# Designing an antibody Fv against a VOC domain-containing protein

The target, a VOC domain-containing protein from Actinomycetota: MKTVAEIALFTDDVAAATSFYAGLLGGTPVAEWPGGAIFAAGASKLLVHERAAAAEDGPPNEDHFAFSVADLDASCDELRAHGLSFLVEPSAFPWGRSAYLRDPDGRLVELSEESA

The starting Fv, each chain numbered sequentially: VH: QVQLQQSGAELVRPGTSVKISCKASGYSYTYNAIGWVKQRPGHGLEWIGDILLKNGNTNYNEKFKGKATLTADTSSSTAYMQLSSLTSEDSAVYFCATVNIFIDYWGQGTTLTVSS VL: DIQMTQSSSSFSVSLGDRTTITCKASEDLYGFLAWFQQKPGNAPRLLISGASNLQTGVPSRFSGSGSGKDYTLSITSLQTEDVATYYCQQAARLLRTFGGGTKLEIK

Co-folded model of the target and the binder:
């Protein structure tokens, strides 16, 4: 079952965005680092992350939704069988295993593998 | 393939200052920070602070405010830590490390000896 | 500040045995905890991120578990190369804090 696990928001001013969402959500982040913060937002997480000036070895730094899946490779294989292609193939990242694609309007979408 | 190269060992007199460098390669400084850690012989690891290379924003451990000053040169991908008013308590190995959600890549360490 | 407590400063363990190292935080970390291995003369090495995520190149005999305030690093079938000091570190707050370290020695 796929659920919205995370909403990722990219910003040029992490401190200002973090302060705004702390006020809005009425609480401090559950995790914080110089380049970002994670808030609990019900069953989902809100990620506030600095916007990179240039892409490196990862997904584009763009606002997006992340959907959780139980088996990332199987989910991606099913989507490929239906003719979808990936911007970023299933890969291991510091936050876990994820894949990225574009919706029909060009919005970034992440599939993230549930932790066991 | 991130590598952090620190400046060499320092032998200095009490009351002076020293500046330790940490040069990053293979690293995108636009969304990451460099953290600094102190380790004295027989002691554990102590977080000094961090600096976001993109804009120079710093966070300090209160214990090291006034002792340590963190700066960065974005054009050379180099972070610096200046330690002032040195005493024997400042004799330690100092590490720089990349900071995202987790600390990942570490420099080789810089040994500082403040001789009486 | 989040205080990190490793209750044992050292263990003496036999080769091939299983051992566990515990870490307690003063606040809920929500799984934002890391384990580091450090051998004398070297920088620390990240073993586990996110309480349980084993890093690339770390032997599968290492594992991490825990939630809330209580976390555990386990080493099964201890090898001579595992002799080191192990630190937990919270990654939930900007001010990073480490446990005091647990030194693993061979009997």
């Amino acid at each position: 079952m796929k659920t919205v696990a995370e909403i990722a928001l990219f910003t040029d001013d992490v401190a200002a965005a973090t302060s705004f969402y702390a006020g809005l959500l009425g609480g401090t982040p559950v995790a914080e680092w110089p380049g970002g913060a994670i808030f609990a937002a019900g069953a989902s997480k809100l990620l506030v992350h600095e916007r990179a000036a240039a892409a490196e070895d990862g997904p584009p730094n763009e606002d997006h939704f992340a959907f959780s899946v139980a088996d990332l490779d199987a989910s991606c294989d099913e989507l490929r069988a239906h003719g979808l292609s990936f911007l970023v193939e299933p890969s291991a990242f510091p936050w876990g295993r994820s894949a990225y694609l574009r919706d029909p309007d060009g919005r970034l979408v992440e599939l993230s593998e549930e932790s066991a | 393939q991130v590598q952090l190269q620190q400046s060499g060992a320092e032998l200095v007199r009490p009351g002076t200052s020293v500046k330790i460098s940490c040069k990053a390669s293979g690293y995108s400084y636009t969304y990451n920070a460099i953290g600094w850690v102190k380790q004295r012989p027989g002691h554990g690891l102590e977080w000094i602070g961090d600096i976001l290379l993109k804009n120079g924003n710093t966070n300090y451990n209160e214990k090291f405010k006034g002792k340590a000053t963190l700066t960065a040169d974005t054009s050379s991908s180099t972070a610096y830590m200046q330690l002032s008013s040195l005493t024997s308590e400042d004799s330690a190995v100092y590490f720089c490390a990349t900071v995202n959600i987790f600390i990942d890549y570490w420099g080789q360490g810089t040994t500082l000896t403040v001789s009486s | 500040d989040i205080q990190m407590t490793q209750s044992s400063s050292s263990f003496s363990v036999s080769l091939g045995d299983r051992t566990t190292i515990t870490c307690k935080a003063s606040e809920d970390l929500y799984g934002f905890l890391a384990w580091f291995q450090q051998k004398p003369g070297n920088a620390p090495r990240l073993l586990i991120s996110g309480a349980s995520n084993l890093q690339t190149g770390v032997p599968s005999r290492f594992s991490g578990s825990g939630s809330g305030k209580d976390y555990t690093l386990s080493i099964t079938s201890l090898q001579t190369e595992d002799v080191a000091t192990y630190y937990c570190q919270q990654a939930a707050r900007l001010l990073r804090t480490f446990g005091g370290g647990t030194k693993l020695e061979i009997k």

All structures and binding effects here come from computer prediction, not laboratory testing.

## Step 1: VH 30 and 50

Would you regret ordering VH p.Thr30Trp with VH p.Asp50Arg?

Result: Probably; predicted binding is far worse than for the template, the best design so far. VH Thr30 grazes target Glu50 and Ala52, and VH Asp50 rests on target Pro34. The larger replacements may crowd the interface, but the variant has no reliable pose to confirm this.

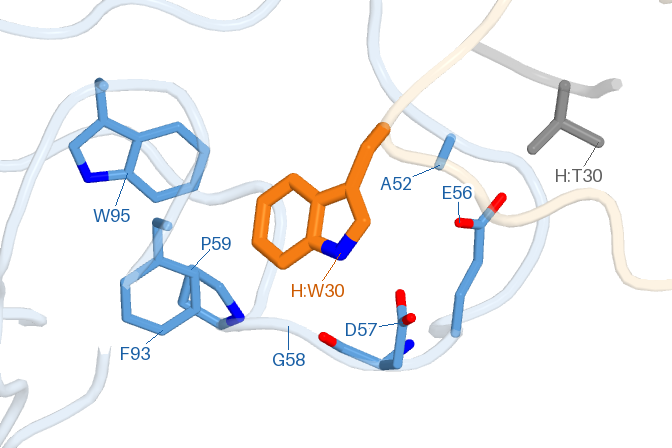
VH p.Thr30Trp, overlaid on the earlier pose near target Ala52, Asp57 and Trp95, with the old side chain gray, the new orange and the target blue. Only one of the repeated predictions is pictured each time, with dashes for its possible hydrogen bonds; a bond that most other predictions lack is treated as absent in the text.

## Step 2: VH 54 and VL 30, 94 and 96

Do VH p.Lys54Pro and VL p.Tyr30Phe, p.Leu94Gly and p.Arg96Asn make a better binder?

Result: No, a far poorer one is predicted. In the template, VH Lys54 hydrogen-bonds to target Arg51's backbone, while the three VL residues touch target Val30 and Glu32–Pro34. The variant cannot be placed with confidence, and no single mutation can be blamed.

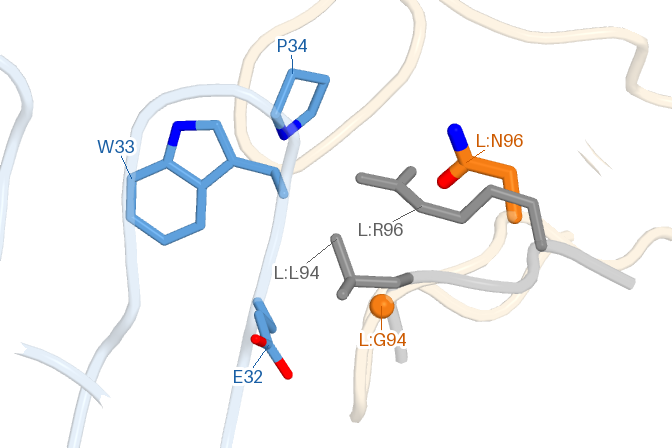
VL p.Leu94Gly and p.Arg96Asn beside target Glu32, Trp33 and Pro34.

## Step 3: VH 101

How does VH p.Ile101Gln alter recognition of the target?

Result: Predicted recognition improves, and this becomes the template. Both side chains lie against target Trp33. VH Tyr29 gains contact with target Ala55, and VH Leu52 with target Pro34, so flexible glutamine may let neighboring loops settle better.

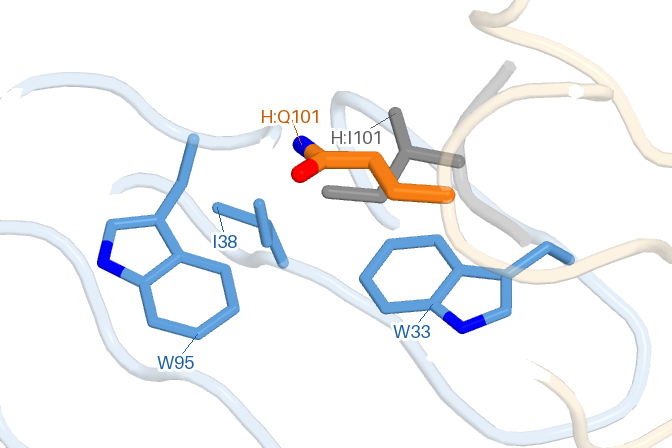
VH p.Ile101Gln near target Trp33, Ile38 and Trp95.

## Step 4: VH 32

What is the expected effect of VH p.Asn32Asp?

Result: Essentially none, so the template stays. Asparagine hydrogen-bonds to target Glu50; aspartate, perhaps repelled, finds no stable partner. VH Asn100 also loses its bond to target Trp33, but a new salt bridge from VH Lys54 to target Glu50 may compensate.

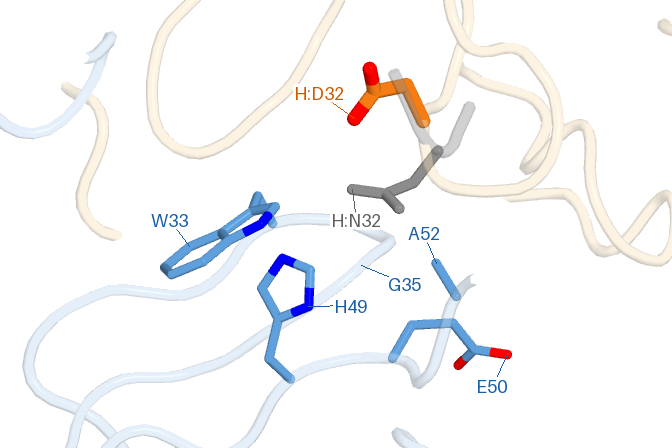
VH p.Asn32Asp near target Trp33, His49 and Glu50.

## Step 5: VH 27 and 54

Would ordering VH p.Tyr27Trp with VH p.Lys54Arg be a mistake?

Result: Not really; predicted binding barely moves, and the template stays. VH 27 loses a marginal contact with target Ala53. VH 54 trades a salt bridge to target Asp12 and a bond to Arg51's backbone for a bridge to Glu50, plausibly an even exchange.

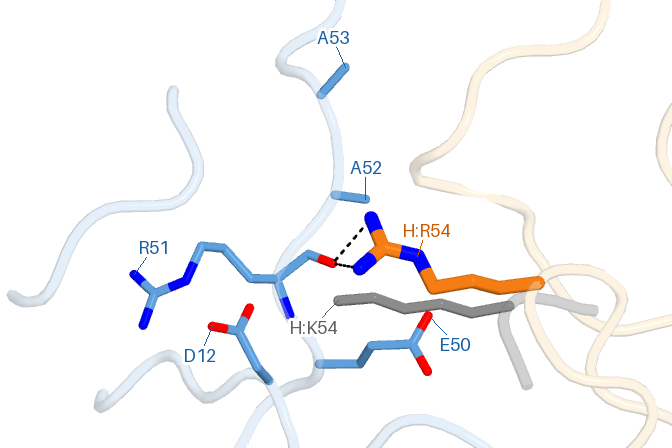
VH p.Lys54Arg near target Asp12, Glu50 and Arg51.

## Step 6: VH 101

Does VH p.Gln101Trp outperform the template?

Result: No, it is predicted to bind far more poorly. The new ring reaches target Trp95 as well as Trp33, but VH Tyr29 leaves target Ala55 and Gly58, and VH Asn32 loses its bond to target Glu50. The bulk seems to dislodge CDR-H1.

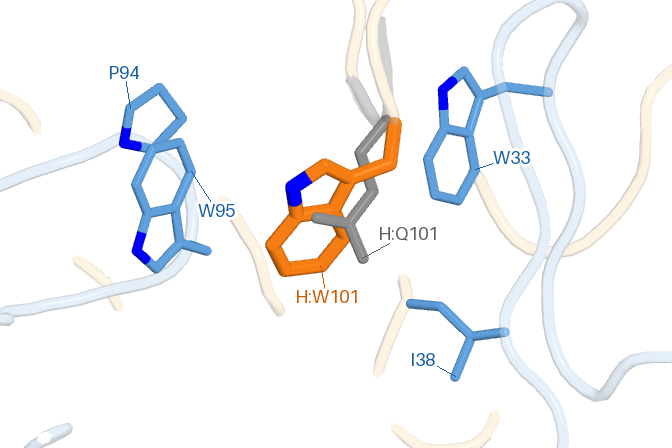
VH p.Gln101Trp near target Trp33 and Trp95.

## Step 7: VH 31, 32 and 100 and VL 94

How do VH p.Tyr31Met, p.Asn32Asp and p.Asn100Gly, with VL p.Leu94Ile, change recognition?

Result: Predicted recognition improves, and all four enter the template. VH 32 switches its hydrogen bond from target Glu50 to Trp33, which VH 100 stops bonding; glycine may make room for aspartate. VL Ile94 gains a backbone bond with target Glu32, and VL Asn53 bonds to target Pro94's backbone. VH 31 has no lasting contact either way. The credit cannot be divided.

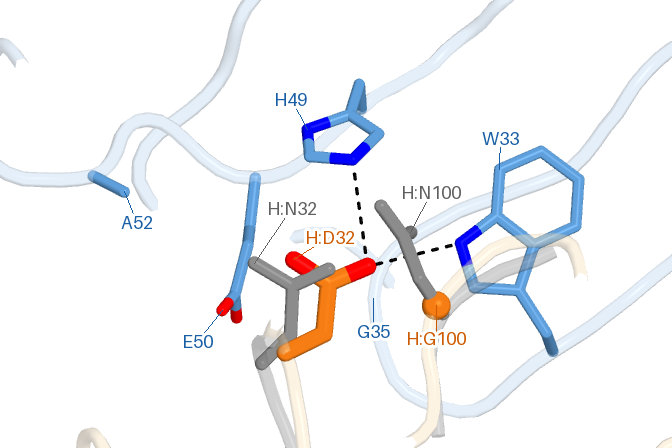
VH p.Asn32Asp and p.Asn100Gly near target Trp33, Gly35 and Glu50.

## Step 8: VL 94

What should we expect from VL p.Ile94Lys?

Result: About the same predicted binding, so isoleucine stays. Lysine keeps the backbone bond with target Glu32 and the packing on Glu32 and Trp33. Its long hydrocarbon stem can apparently stand in for isoleucine.

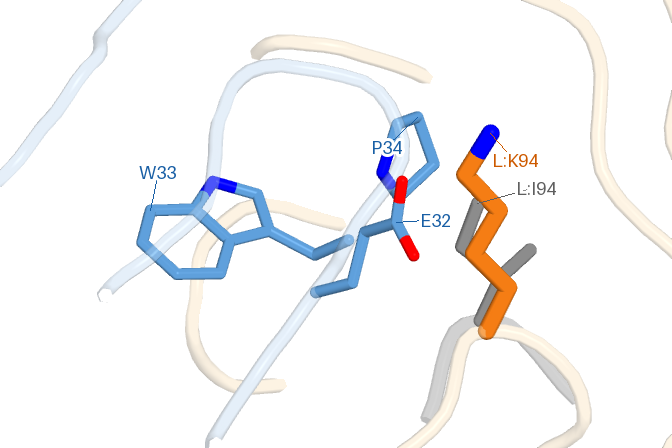
VL p.Ile94Lys beside target Glu32, Trp33 and Pro34.

## Step 9: VL 94

Would you regret the reversion VL p.Ile94Leu?

Result: Not really; predicted binding holds, and the template is unchanged. Leucine loses the backbone bond with target Glu32 but reaches Pro34. This suggests that step 7 owes its gain mainly to the VH mutations.

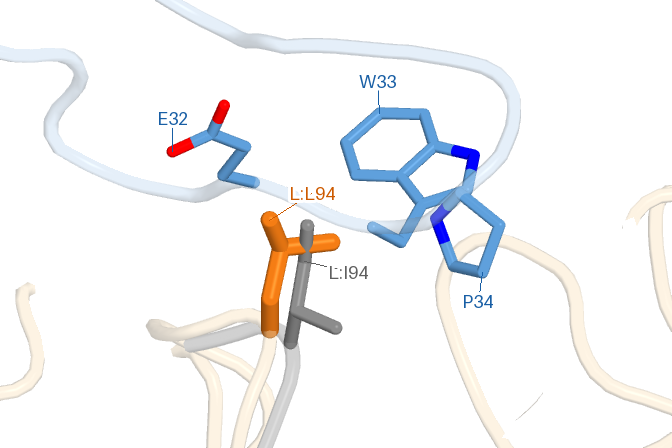
VL p.Ile94Leu beside target Glu32, Trp33 and Pro34.

## Step 10: VH 33 and VL 94

Is VH p.Ala33Leu with VL p.Ile94Met a better binder?

Result: No, a much poorer one is predicted. Methionine keeps isoleucine's contacts and adds target Pro34. VH 33 still meets that proline, but VH Tyr29 loses target Gly58, Pro59 and Phe93. Since VL 94 accepts other long side chains, crowding by VH Leu33 is the likelier cause.

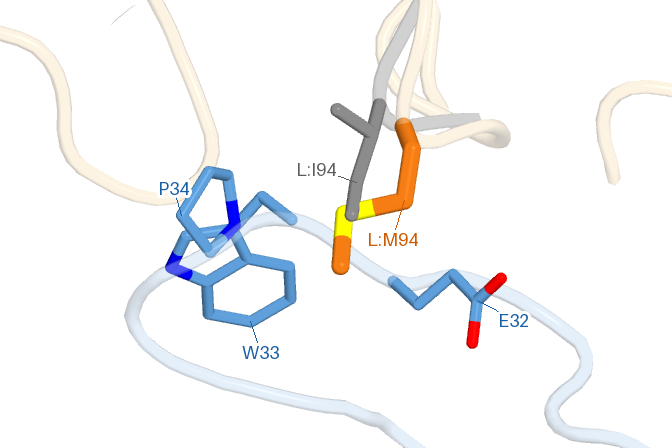
VL p.Ile94Met beside target Glu32, Trp33 and Pro34.

## Step 11: VH 54 and VL 53

What do VH p.Lys54Pro and VL p.Asn53Met do to recognition?

Result: Predicted recognition worsens. VH 54 loses its bond to target Arg51's backbone, and VL 53 its bonds to the backbone of target Pro94 and Trp95. The replacements merely rest on target Glu50 and Trp95, respectively; neither side chain can donate a hydrogen bond.

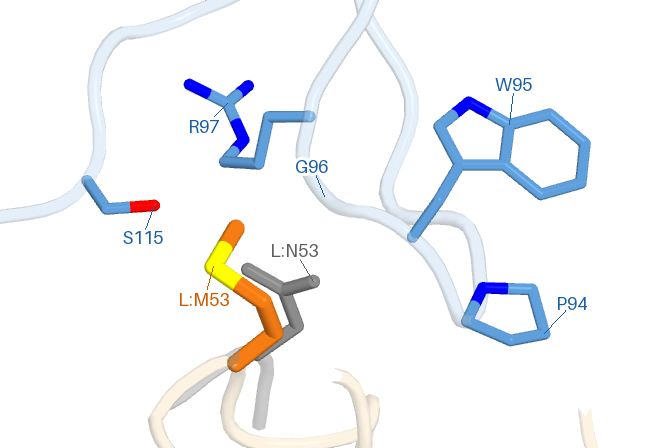
VL p.Asn53Met near target Pro94, Trp95 and Gly96.

## Step 12: VH 30 and 100 and VL 30 and 32

What is expected of VH p.Thr30Ala and p.Gly100Ser with VL p.Tyr30Ile and p.Phe32Leu?

Result: Diminished predicted binding. VL Phe32 covers target Val30, Ala31 and Ile38, whereas leucine reaches only Ala31. VH 30 loses target Pro94, while VH 100 and VL 30 keep their contacts. Reduced hydrophobic coverage is a plausible, unisolated cause.

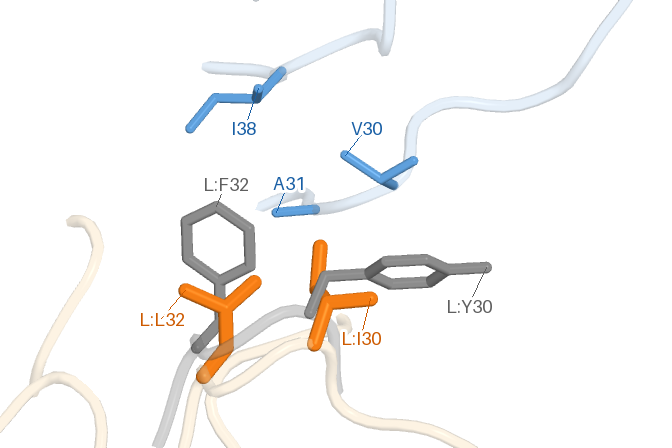
VL p.Phe32Leu and p.Tyr30Ile near target Val30, Ala31 and Ile38.

## Step 13: VH 104

Is VH p.Asp104Val an order you would regret?

Result: No, predicted binding improves, and valine joins the template. Aspartate has no stable target contact, and valine only brushes target Pro94. VH Ser28 and Tyr29 gain hydrogen bonds to target Asp57, but these also appear in step 12, so contacts do not fully explain the gain.

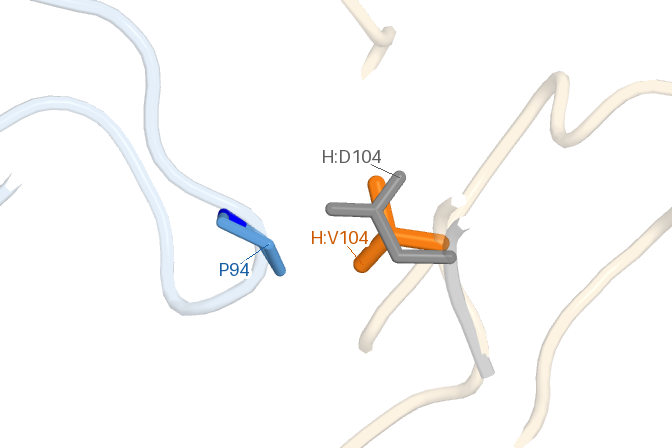
VH p.Asp104Val near target Pro94.

## Step 14: VH 32 and 52 and VL 52 and 93

Do VH p.Asp32Ser and p.Leu52Met with VL p.Ser52Trp and p.Arg93Leu beat the template?

Result: No, predicted binding is poorer. VH 32 exchanges hydrogen bonds to target Trp33 and His49 for one to Glu50, and VL 93 loses its bond to target Val30's backbone. VH 52 stays on target Pro34, and VL 52 remains peripheral. The lost bonds may be responsible.

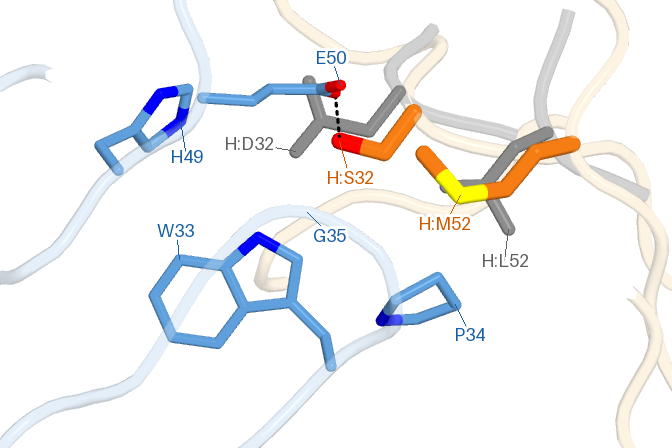
VH p.Asp32Ser and p.Leu52Met near target Trp33, Pro34, His49 and Glu50.

## Step 15: VL 30

How does VL p.Tyr30Ala affect recognition?

Result: Predicted recognition is about the same, and tyrosine stays. Alanine hardly reaches target Val30, so the ring's packing there seems dispensable. This points to step 12's other mutations as the cause of that decline.

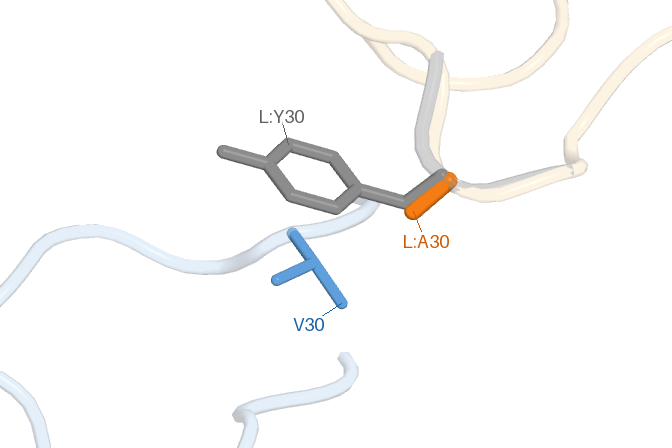
VL p.Tyr30Ala beside target Val30.

## Step 16: VL 53

What effect should VL p.Asn53Asp have?

Result: It is expected to weaken binding. Aspartate still touches target Gly96 but loses the bonds to the backbone of Pro94 and Trp95. With shape nearly preserved, the missing amide donor is the likely reason, which also fits methionine in step 11.

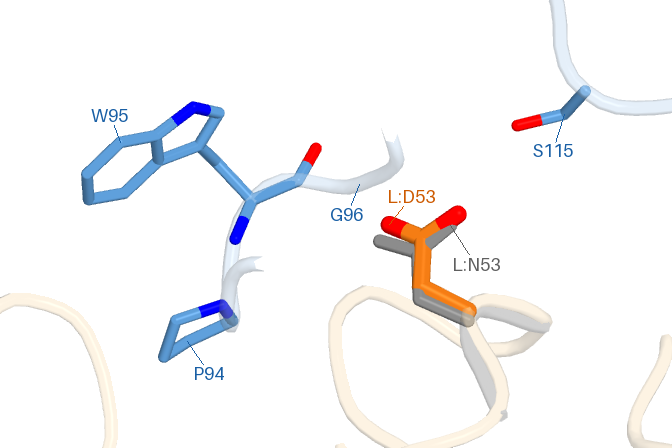
VL p.Asn53Asp near target Pro94, Trp95 and Gly96.

## Step 17: VH 52 and VL 31

Would you regret VH p.Leu52Lys with VL p.Gly31Asp?

Result: No, predicted binding improves, and both enter the template. Lysine keeps leucine's packing on target Pro34, adding a bond to its backbone and a salt bridge to Glu50. VL 31 has no persistent contact before or after, so lysine is the likelier contributor, though untested alone.

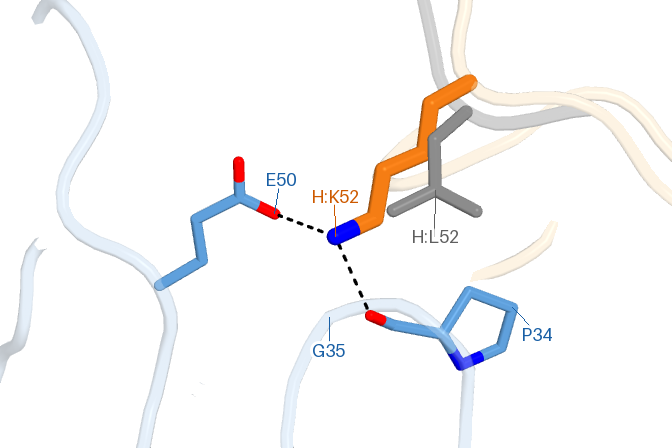
VH p.Leu52Lys near target Pro34, Gly35 and Glu50.

## Step 18: VH 32 and VL 94

Is VH p.Asp32Asn with VL p.Ile94Leu the better binder?

Result: No, it is predicted to be poorer. VH 32 keeps its bond to target Trp33 but swaps His49 for Glu50. VL 94 again trades its backbone bond with target Glu32 for packing on Pro34. That trade is neutral in step 9, so suspicion falls on losing aspartate.

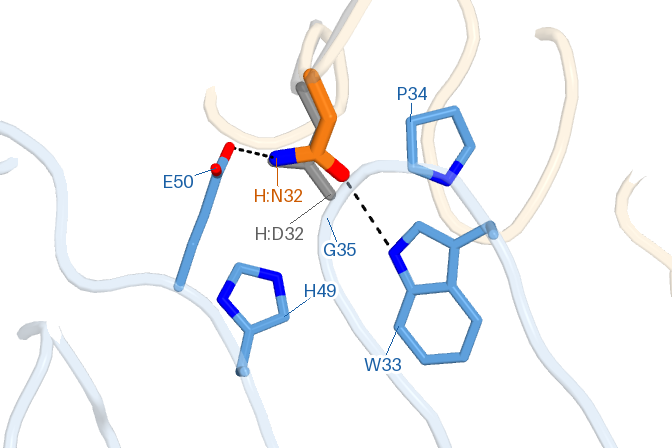
VH p.Asp32Asn near target Trp33, His49 and Glu50.

## The final design

The best design is the template from step 17: VH: QVQLQQSGAELVRPGTSVKISCKASGYSYTMDAIGWVKQRPGHGLEWIGDIKLKNGNTNYNEKFKGKATLTADTSSSTAYMQLSSLTSEDSAVYFCATVGQFIVYWGQGTTLTVSS VL: DIQMTQSSSSFSVSLGDRTTITCKASEDLYDFLAWFQQKPGNAPRLLISGASNLQTGVPSRFSGSGSGKDYTLSITSLQTEDVATYYCQQAARILRTFGGGTKLEIK

It carries VH p.Tyr31Met, p.Asn32Asp, p.Leu52Lys, p.Asn100Gly, p.Ile101Gln and p.Asp104Val, plus VL p.Gly31Asp and p.Leu94Ile. Its modelled interface is confident, and its predicted binding is far better than the starting design's.

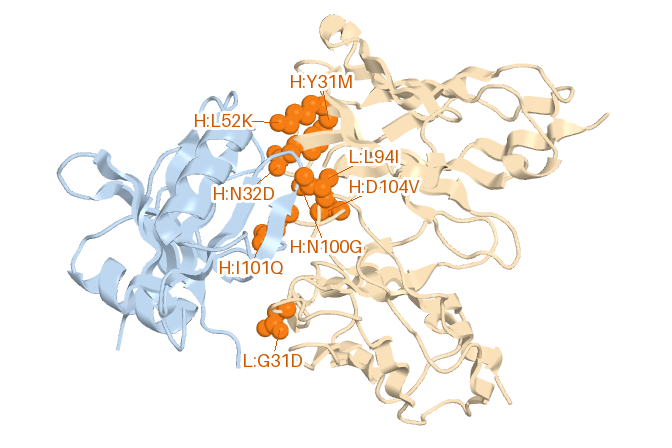
The final complex, with the target pale blue, the binder pale orange and the mutated side chains as orange spheres.

## What this target wants

The predictions favor a close fit around target Trp33 and Pro34: glutamine at VH 101, small alanine at VH 33 and, alongside VH Gly100, aspartate at VH 32 to bond target Trp33 and His49. Lysines at VH 52 and 54 complement target Glu50.

Target Pro94 and Trp95 offer backbone partners for a donor such as VL Asn53. Aromatic VL Phe32 covers target Val30, Ala31 and Ile38, while VH Tyr29 spans target Asp57, Gly58 and Phe93–Trp95. Valine is preferred over aspartate at VH 104. VL 94 accepts isoleucine, leucine or lysine, and VL 30 can do without its ring.

Avoid tryptophan at VH 101, loss of the donor at VL 53 and, less certainly, bulk at VH 33 or proline at VH 54. Judge an added contact by what it displaces elsewhere.